The target was the preprotein translocase subunit SecD from Klebsiella pneumoniae.

Target sequence: MEVDMDTALGKLQEQNIDSLRSELRDKGIPYATVRKEDNYGLSIVFRDSAARDQAISYLSPRHRDLVISSQGDNSLKAVMTDERLKEAREYAGSAEH

Starting minibinder sequence: SSMKRMVALALAEFEELIKKASPELRKMFSELLALMKKADKRVESEKDFNELYELASFNSYILDKAEKASPKERKRYLKKYEASKRRVEKLAAQ

Predicted complex (target, then binder):
């Protein structure tokens, strides 16, 4: 049975979302919401840039497979590195065989 | 206002977390969410919207910890729930 690439990467996206939610809550960094973004990425909206910057500083060293950067005035964007995406695609393709 | 929009987003996020909770906690935190929505309709100042935003974050944290807590530790988070509920009630009574 073939594994749908979009489904496999979508599950990884959801795992990343859930992980970042939990870590921010554990650290006590308030956030407003998490949104799905293109390329199986995500964004997180904060009250202000100070909270967003605190979140980036906390999350970045914990997630080597994500590129976490500022987005707009009070959001961050997290996207899997190209290497991680390639690895995930190759794994899903291998499972189809 | 911008804080009113932030509160709306935070309450929607809290509601999604409640949907995933165990039955007992889902019931308790759904009651708290309803009260927060009432407060959201009643408050008018930026200060009060900011307090409601902070409470939404705190209530999400309490829910997560209570869900993961041993039976012995759960009492501590339920005490925090009651304290948070009193703060929300004060805001909703305006």
């Amino acid at each position: 049975m073939e594994v749908d690439m979009d489904t496999a990467l979508g599950k990884l996206q959801e795992q990343n979302i859930d992980s970042l939610r939990s870590e921010l809550r554990d650290k006590g960094i308030p956030y407003a919401t998490v949104r799905k973004e293109d390329n199986y990425g995500l964004s997180i909206v904060f009250r202000d840039s100070a909270a967003r910057d605190q979140a980036i500083s906390y999350l970045s060293p914990r997630h080597r497979d994500l590129v976490i950067s500022s987005q707009g005035d009070n959001s961050l964007k997290a996207v899997m590195t190209d290497e991680r995406l390639k690895e995930a695609r190759e794994y899903a393709g291998s499972a189809e065989h | 206002s911008s804080m009113k929009r932030m509160v709306a987003l935070a309450l929607a996020e809290f509601e999604e977390l409640i949907k995933k909770a165990s039955p007992e906690l889902r019931k308790m935190f759904s009651e708290l969410l309803a009260l927060m929505k009432k407060a959201d309709k009643r408050v008018e100042s930026e200060k009060d919207f900011n307090e409601l935003y902070e409470l939404a974050s705190f209530n999400s944290y309490i829910l997560d910890k209570a869900e993961k807590a041993s039976p012995k530790e759960r009492k501590r988070y339920l005490k925090k729930y009651e304290a948070s509920k009193r703060r929300v009630e004060k805001l909703a009574a305006q």

All structures and mutational effects were predicted by computation, and none was measured experimentally.

The first design, L9F with E13A, was predicted to be a much weaker binder than its parent, the starting sequence. L9 had rested against target A32 and T33, while E13 had formed a salt bridge with target R21 and a hydrogen bond with target Y31. The variant could not be placed reliably. Losing the glutamate's polar contacts was a plausible cause, although the bulkier F9 may have contributed.

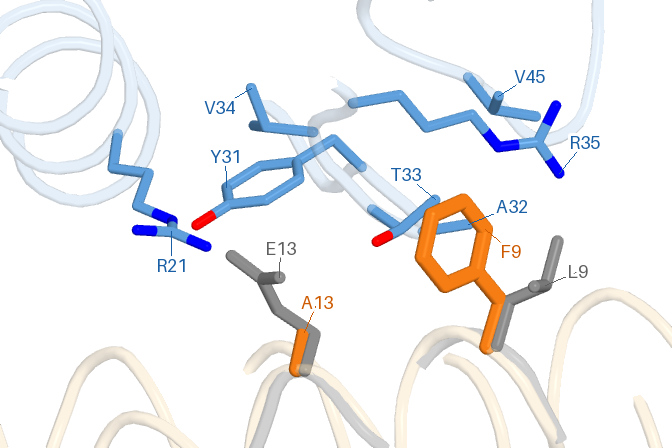
L9F and E13A are overlaid on the parent's pose near target R21, Y31, A32 and T33, with old side chains gray, new ones orange and target residues blue. The close-ups each come from a single predicted structure, whose polar contacts are dashed; the discussion ignores those that don't recur across predictions.

E13R and Y53D were evaluated together, and their computed effect on binding was strongly unfavorable. No dependable binding mode emerged. Arginine would have faced the like charge of target R21, and aspartate lacked the ring that Y53 had laid against target Y31, A32 and R47. Either change could have been responsible.

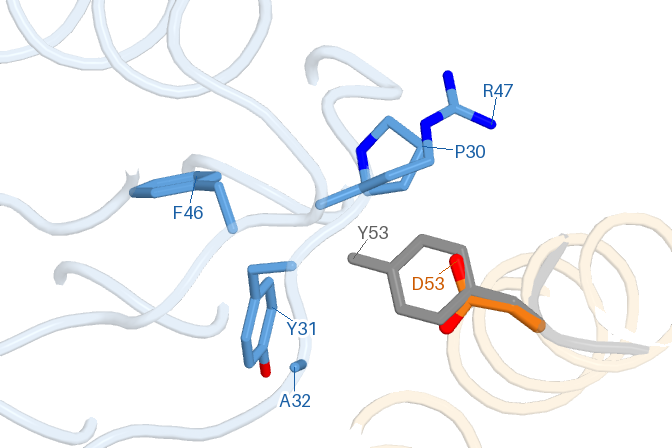
Y53D is overlaid on the parent's pose beside target Y31, A32 and R47.

The S60Q design was modelled as a far better binder and became the parent. Serine had only grazed target R25, and the longer glutamine grazed both target R25 and Y31. Meanwhile, binder Y53 lost a hydrogen bond to the backbone of target R47. These contacts did not explain so large a gain.

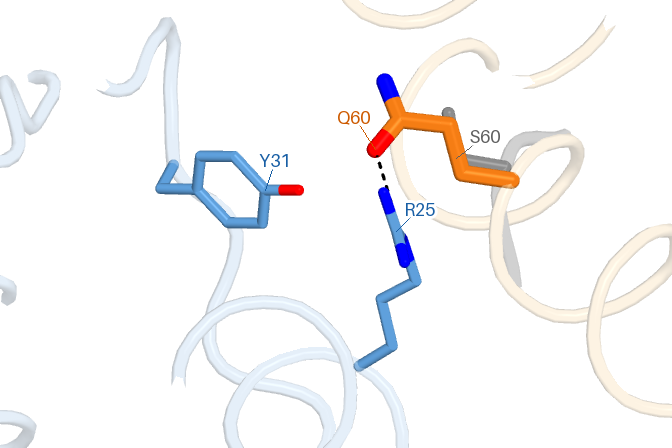
S60Q is shown with target R25 and Y31.

With E13V, L17D, Q60L and D64A present, the binder's hold was predicted to loosen greatly, and its position became uncertain. D64A removed a negative charge near target D26, but the design also gave up the salt bridge from E13 to target R21 and the leucine that lay against target R25. The individual effects could not be separated.

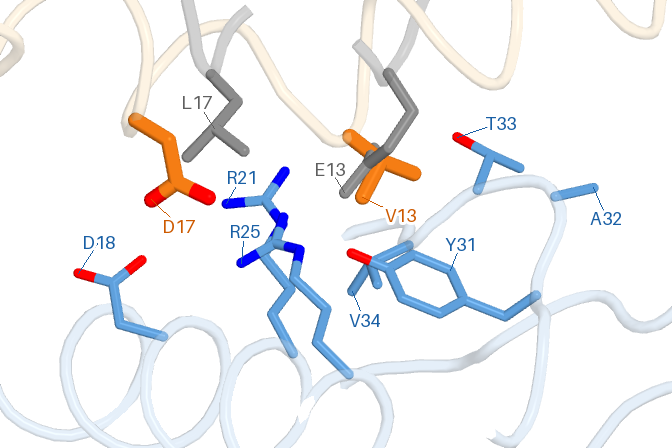
E13V and L17D are overlaid on the parent's pose near target R21, R25 and Y31.

Set against the parent, the K65L variant was a weaker predicted binder. K65 had formed a salt bridge with target D26, whereas the uncharged leucine found no lasting partner. Binder K68 also lost its hydrogen bond to target S22, suggesting that this polar patch had loosened.

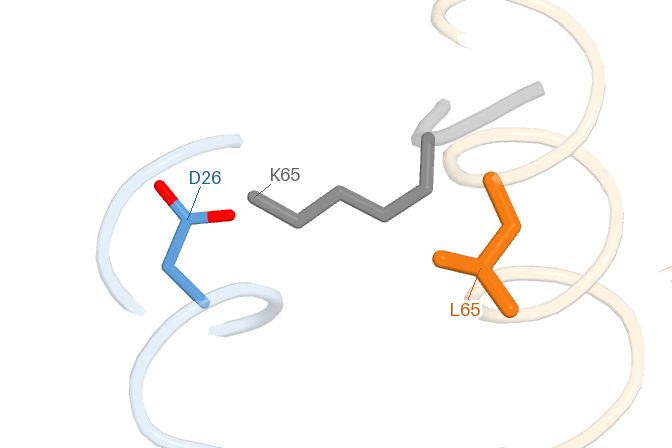
K65L is shown with target D26.

For the combination of R5A, M6E, S57F and Y61P, the prediction was strongly unfavorable, with no reliable complex. M6E put a charge where methionine had touched target V45 and R47, S57F added bulk beside target P30, and Y61P placed proline within a helix. Any of these might have outweighed removing R5 from the like charge of target R35.

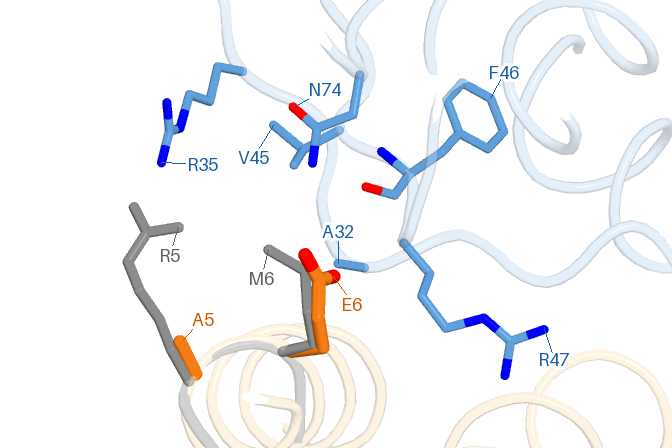
R5A and M6E are overlaid on the parent's pose near target R35, V45 and R47.

Y61P alone gave a far worse computed binder than the parent. Proline sat against target R25, which tyrosine had only brushed, but binder Y53 lost contact with target P30 and Y31, and binder K65 lost its salt bridge. Because proline cannot donate a backbone hydrogen bond, it probably distorted the binder's third helix.

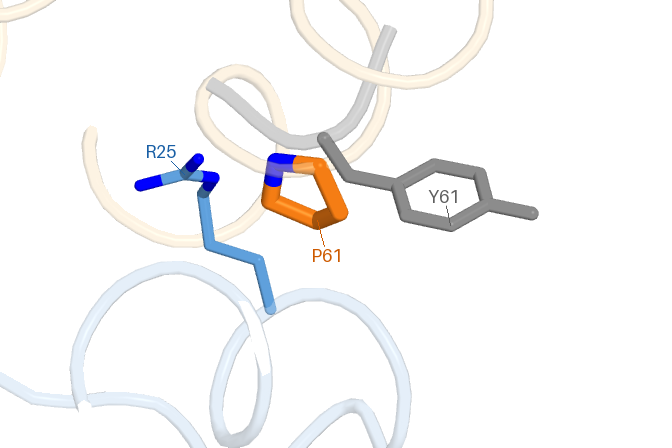
Y61P is shown with target R25.

With R5V and K20R, the hold on the target was expected to loosen sharply. Valine removed the like charge near target R35 and made no stable contact. Binder R20, like the lysine before it, paired with target D18 while lying close to target R21. The contacts offered no clear reason for the decline.

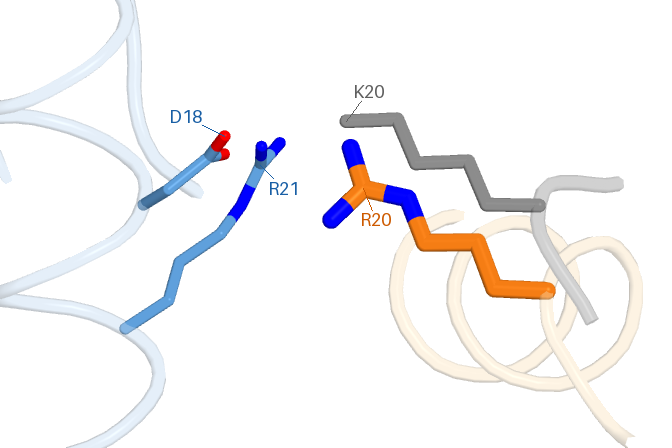
K20R is shown with target D18 and R21.

The S57N variant was a stronger predicted binder than the parent and was carried forward. Asparagine kept serine's contact with target P30 and added a hydrogen bond to the backbone of target Y31, while binder E13 gained one to target T33. The amide apparently supplied useful reach with little extra bulk.

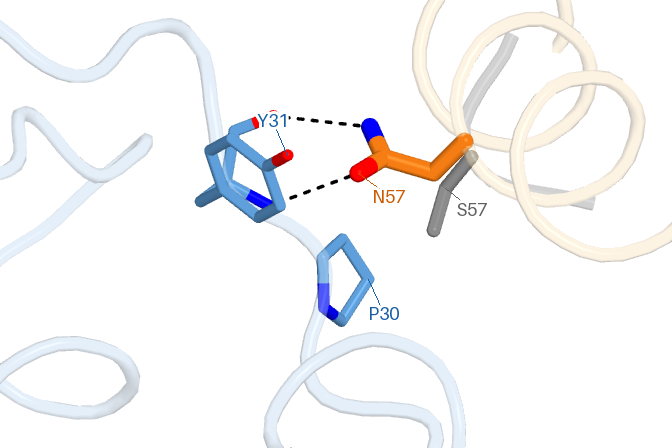
S57N is shown with target P30 and Y31.

Y53F, Y61N, D64E and E89Q were evaluated together, and the favorable prediction made this design the parent. F53 retained the ring's packing but gave up a hydrogen bond to the backbone of target A32. N61 bonded to the backbone of target R25. Whereas D64 had sat near the like charge of target D26, the longer E64 bonded to target S22 and lay against target R25. Position 89 remained out of steady contact.

Target R25 also gained a salt bridge from binder E13, plus a hydrogen bond and packing from binder Q60, although binder M6 left target R47. This polar network may have driven the gain, but no single mutation could be credited.

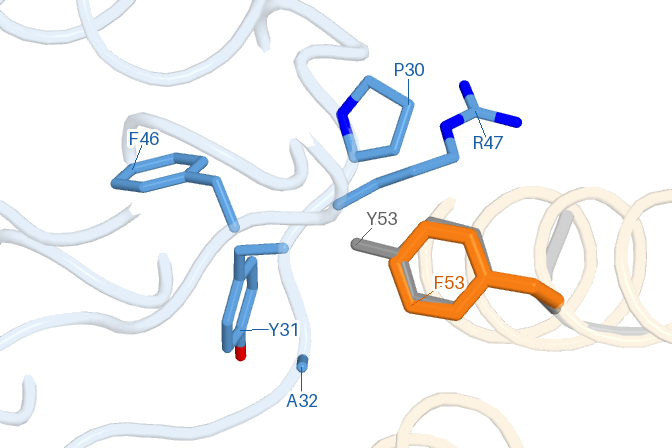
Y53F is shown with target P30, Y31, A32 and R47.

The K65Y design was modelled as a much worse binder. In this parent, K65 only skimmed target D26, and tyrosine formed a hydrogen bond to it. However, target R25 lost its salt bridge with binder E13, its packing with binder Q60 and its backbone bond with binder N61. Those losses seemed to outweigh the new bond.

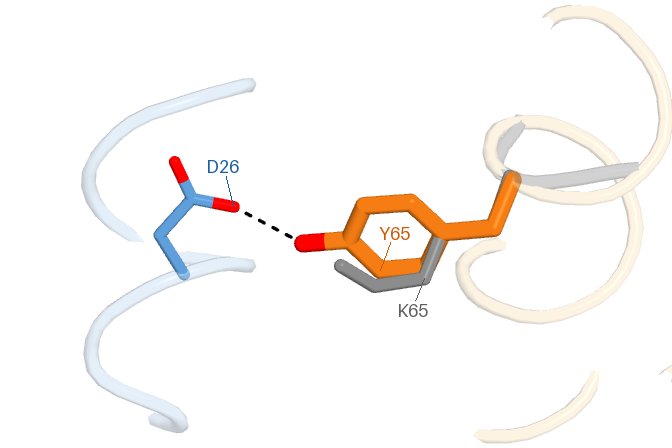
K65Y is shown beside target D26, with the parent overlaid on the variant's pose.

With N57Y in place, the predicted hold loosened greatly. Tyrosine spread across target R25 and G28 through Y31, exchanging asparagine's hydrogen bond for bonds to the backbone of target L24 and R25. Yet binder E13 lost its salt bridge to target R25 and its hydrogen bond to target Y31, and binder L9 left target T33. The large ring may have displaced the binder's first helix.

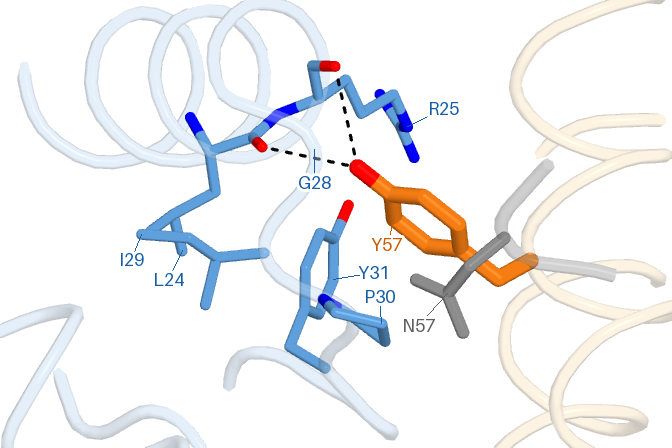
N57Y is shown with target L24, R25, P30 and Y31.

Compared with the parent, L17K gave a far weaker predicted binder. Leucine had offered target R25 a nonpolar surface, whereas lysine confronted it with another positive charge. Repulsion probably explained why binder E13 and N61 lost bonds to that arginine, and binder E64 its bond to target S22.

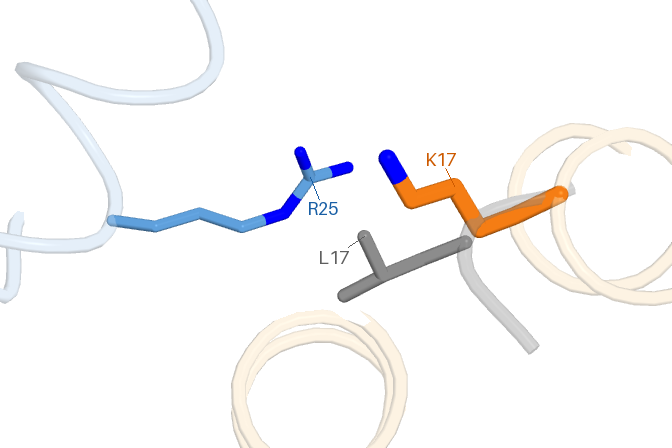
L17K is shown with target R25.

The computed effect of F53M on binding was strongly unfavorable. Methionine still reached target P30, A32 and R47, but missed target Y31. Although new packing appeared elsewhere, binder L17 and N57 lost theirs, and binder N61 lost its backbone bond to target R25. A flat, rigid ring seemed to seat the binder better than a flexible chain.

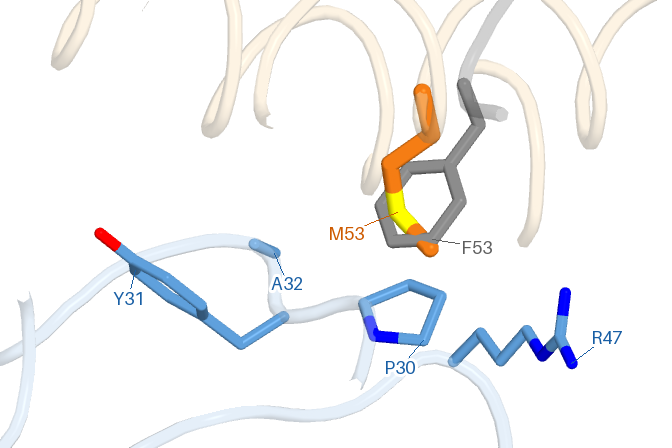
F53M is shown with target P30, Y31, A32 and R47.

The E64L variant was predicted to bind much worse than the parent. Leucine stayed against target R25 but could not reproduce glutamate's hydrogen bond to target S22. Binder Q60 and N61 also lost contacts with target R25, suggesting that the carboxylate had helped align its helix.

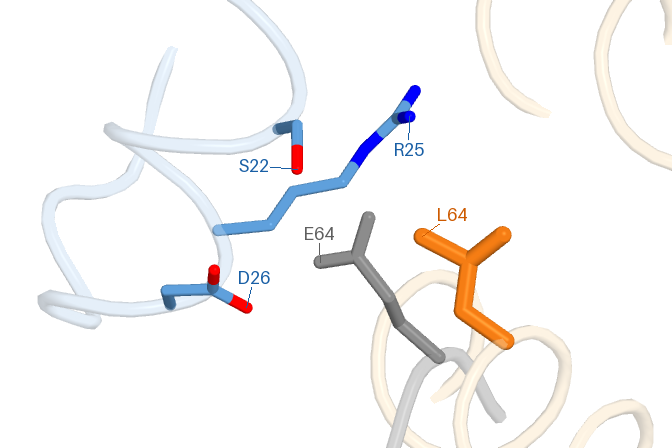
E64L is shown with target S22, R25 and D26.

Once E13Q was present, the modelled hold slackened greatly. Glutamine kept the hydrogen bond to target T33 and added one to the backbone of target V34, but lost the salt bridges to target R21 and R25 and the contacts with target Y31. Binder L17, N61 and E64 lost contacts too. Since glutamine nearly matches glutamate in size, the result pointed to the importance of charge.

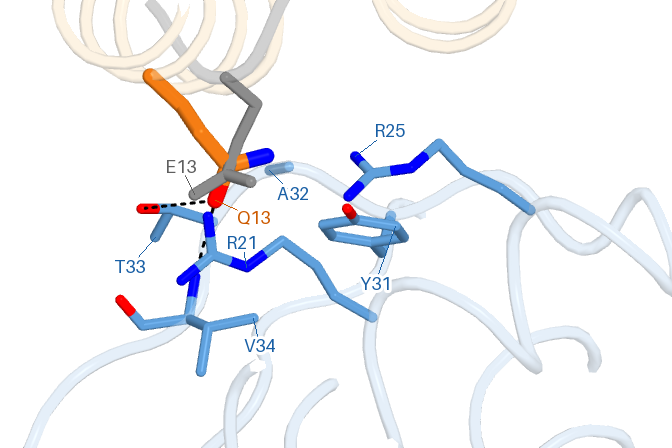
E13Q is shown with target R21, R25, Y31, T33 and V34.

The design combining A10E and E13D was a far weaker predicted binder than the parent and had no trustworthy placement. A10 had shared a backbone-to-backbone hydrogen bond with target A32, an approach perhaps too close for glutamate. D13 preserved the charge but may have been too short to span target R21 and R25.

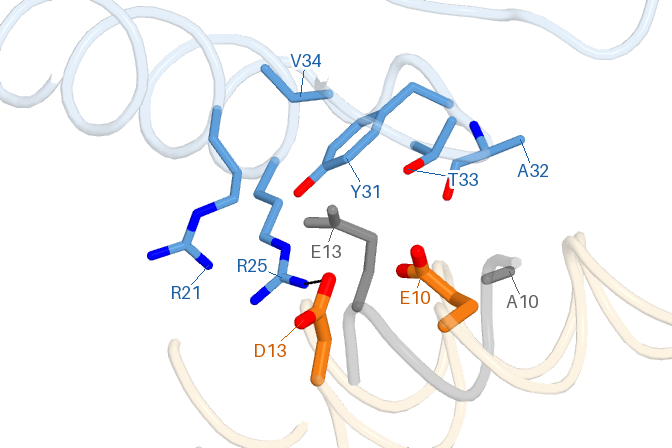
A10E and E13D are overlaid on the parent's pose near target R21, R25 and A32.

M6L and L9Y were evaluated together, the prediction was favorable, and both were kept. M6 had touched target V45, whereas L6 leaned on target R47. Y9 preserved leucine's packing against target A32 and T33 and added a hydrogen bond to target R35, while binder E13 gained a backbone hydrogen bond with target R25. Tyrosine's hydroxyl plausibly helped, but neither mutation was tested alone.

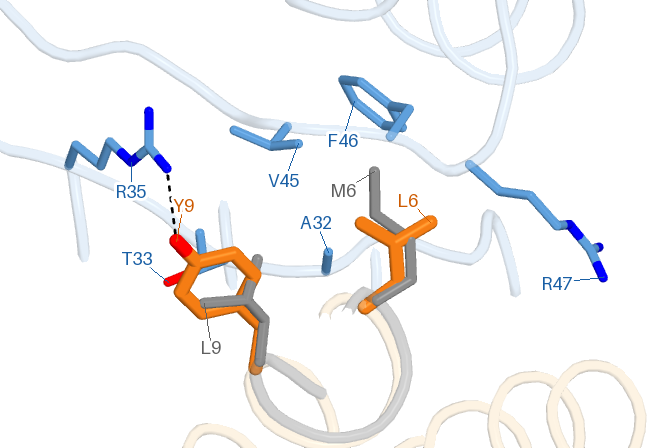
M6L and L9Y are shown with target A32, T33, R35, V45 and R47.

This design was the best overall and was predicted to bind far better than the starting sequence. It carried M6L, L9Y, Y53F, S57N, S60Q, Y61N, D64E and E89Q.

Final sequence: SSMKRLVAYALAEFEELIKKASPELRKMFSELLALMKKADKRVESEKDFNELFELANFNQNILEKAEKASPKERKRYLKKYEASKRRVQKLAAQ

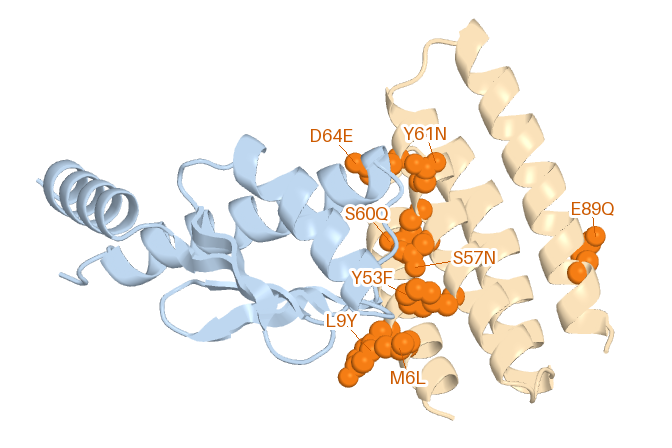
The final complex is shown with the target pale blue, the binder pale orange and the mutated side chains as orange spheres.

Overall, the predictions favored a binder that engaged target R25 and the neighboring stretch from P30 to T33 with its first and third helices. On the first, they favored glutamate at 13 to pair with target R21 and R25, and nonpolar leucine at 17. The best design also kept a small alanine at 10, alongside leucine at 6 and tyrosine at 9. On the third helix, they favored an aromatic ring at 53, amides at 57 and 60, and glutamate at 64 to reach target S22. Asparagine suited 61 as part of a combination, and lysine outperformed leucine and tyrosine at 65.

The predictions argued against removing the negative charge at 13, adding a positive one at 17, or placing a bulky ring at 57 or proline at 61. They also disfavored new local contacts that came at the expense of the network around target R25.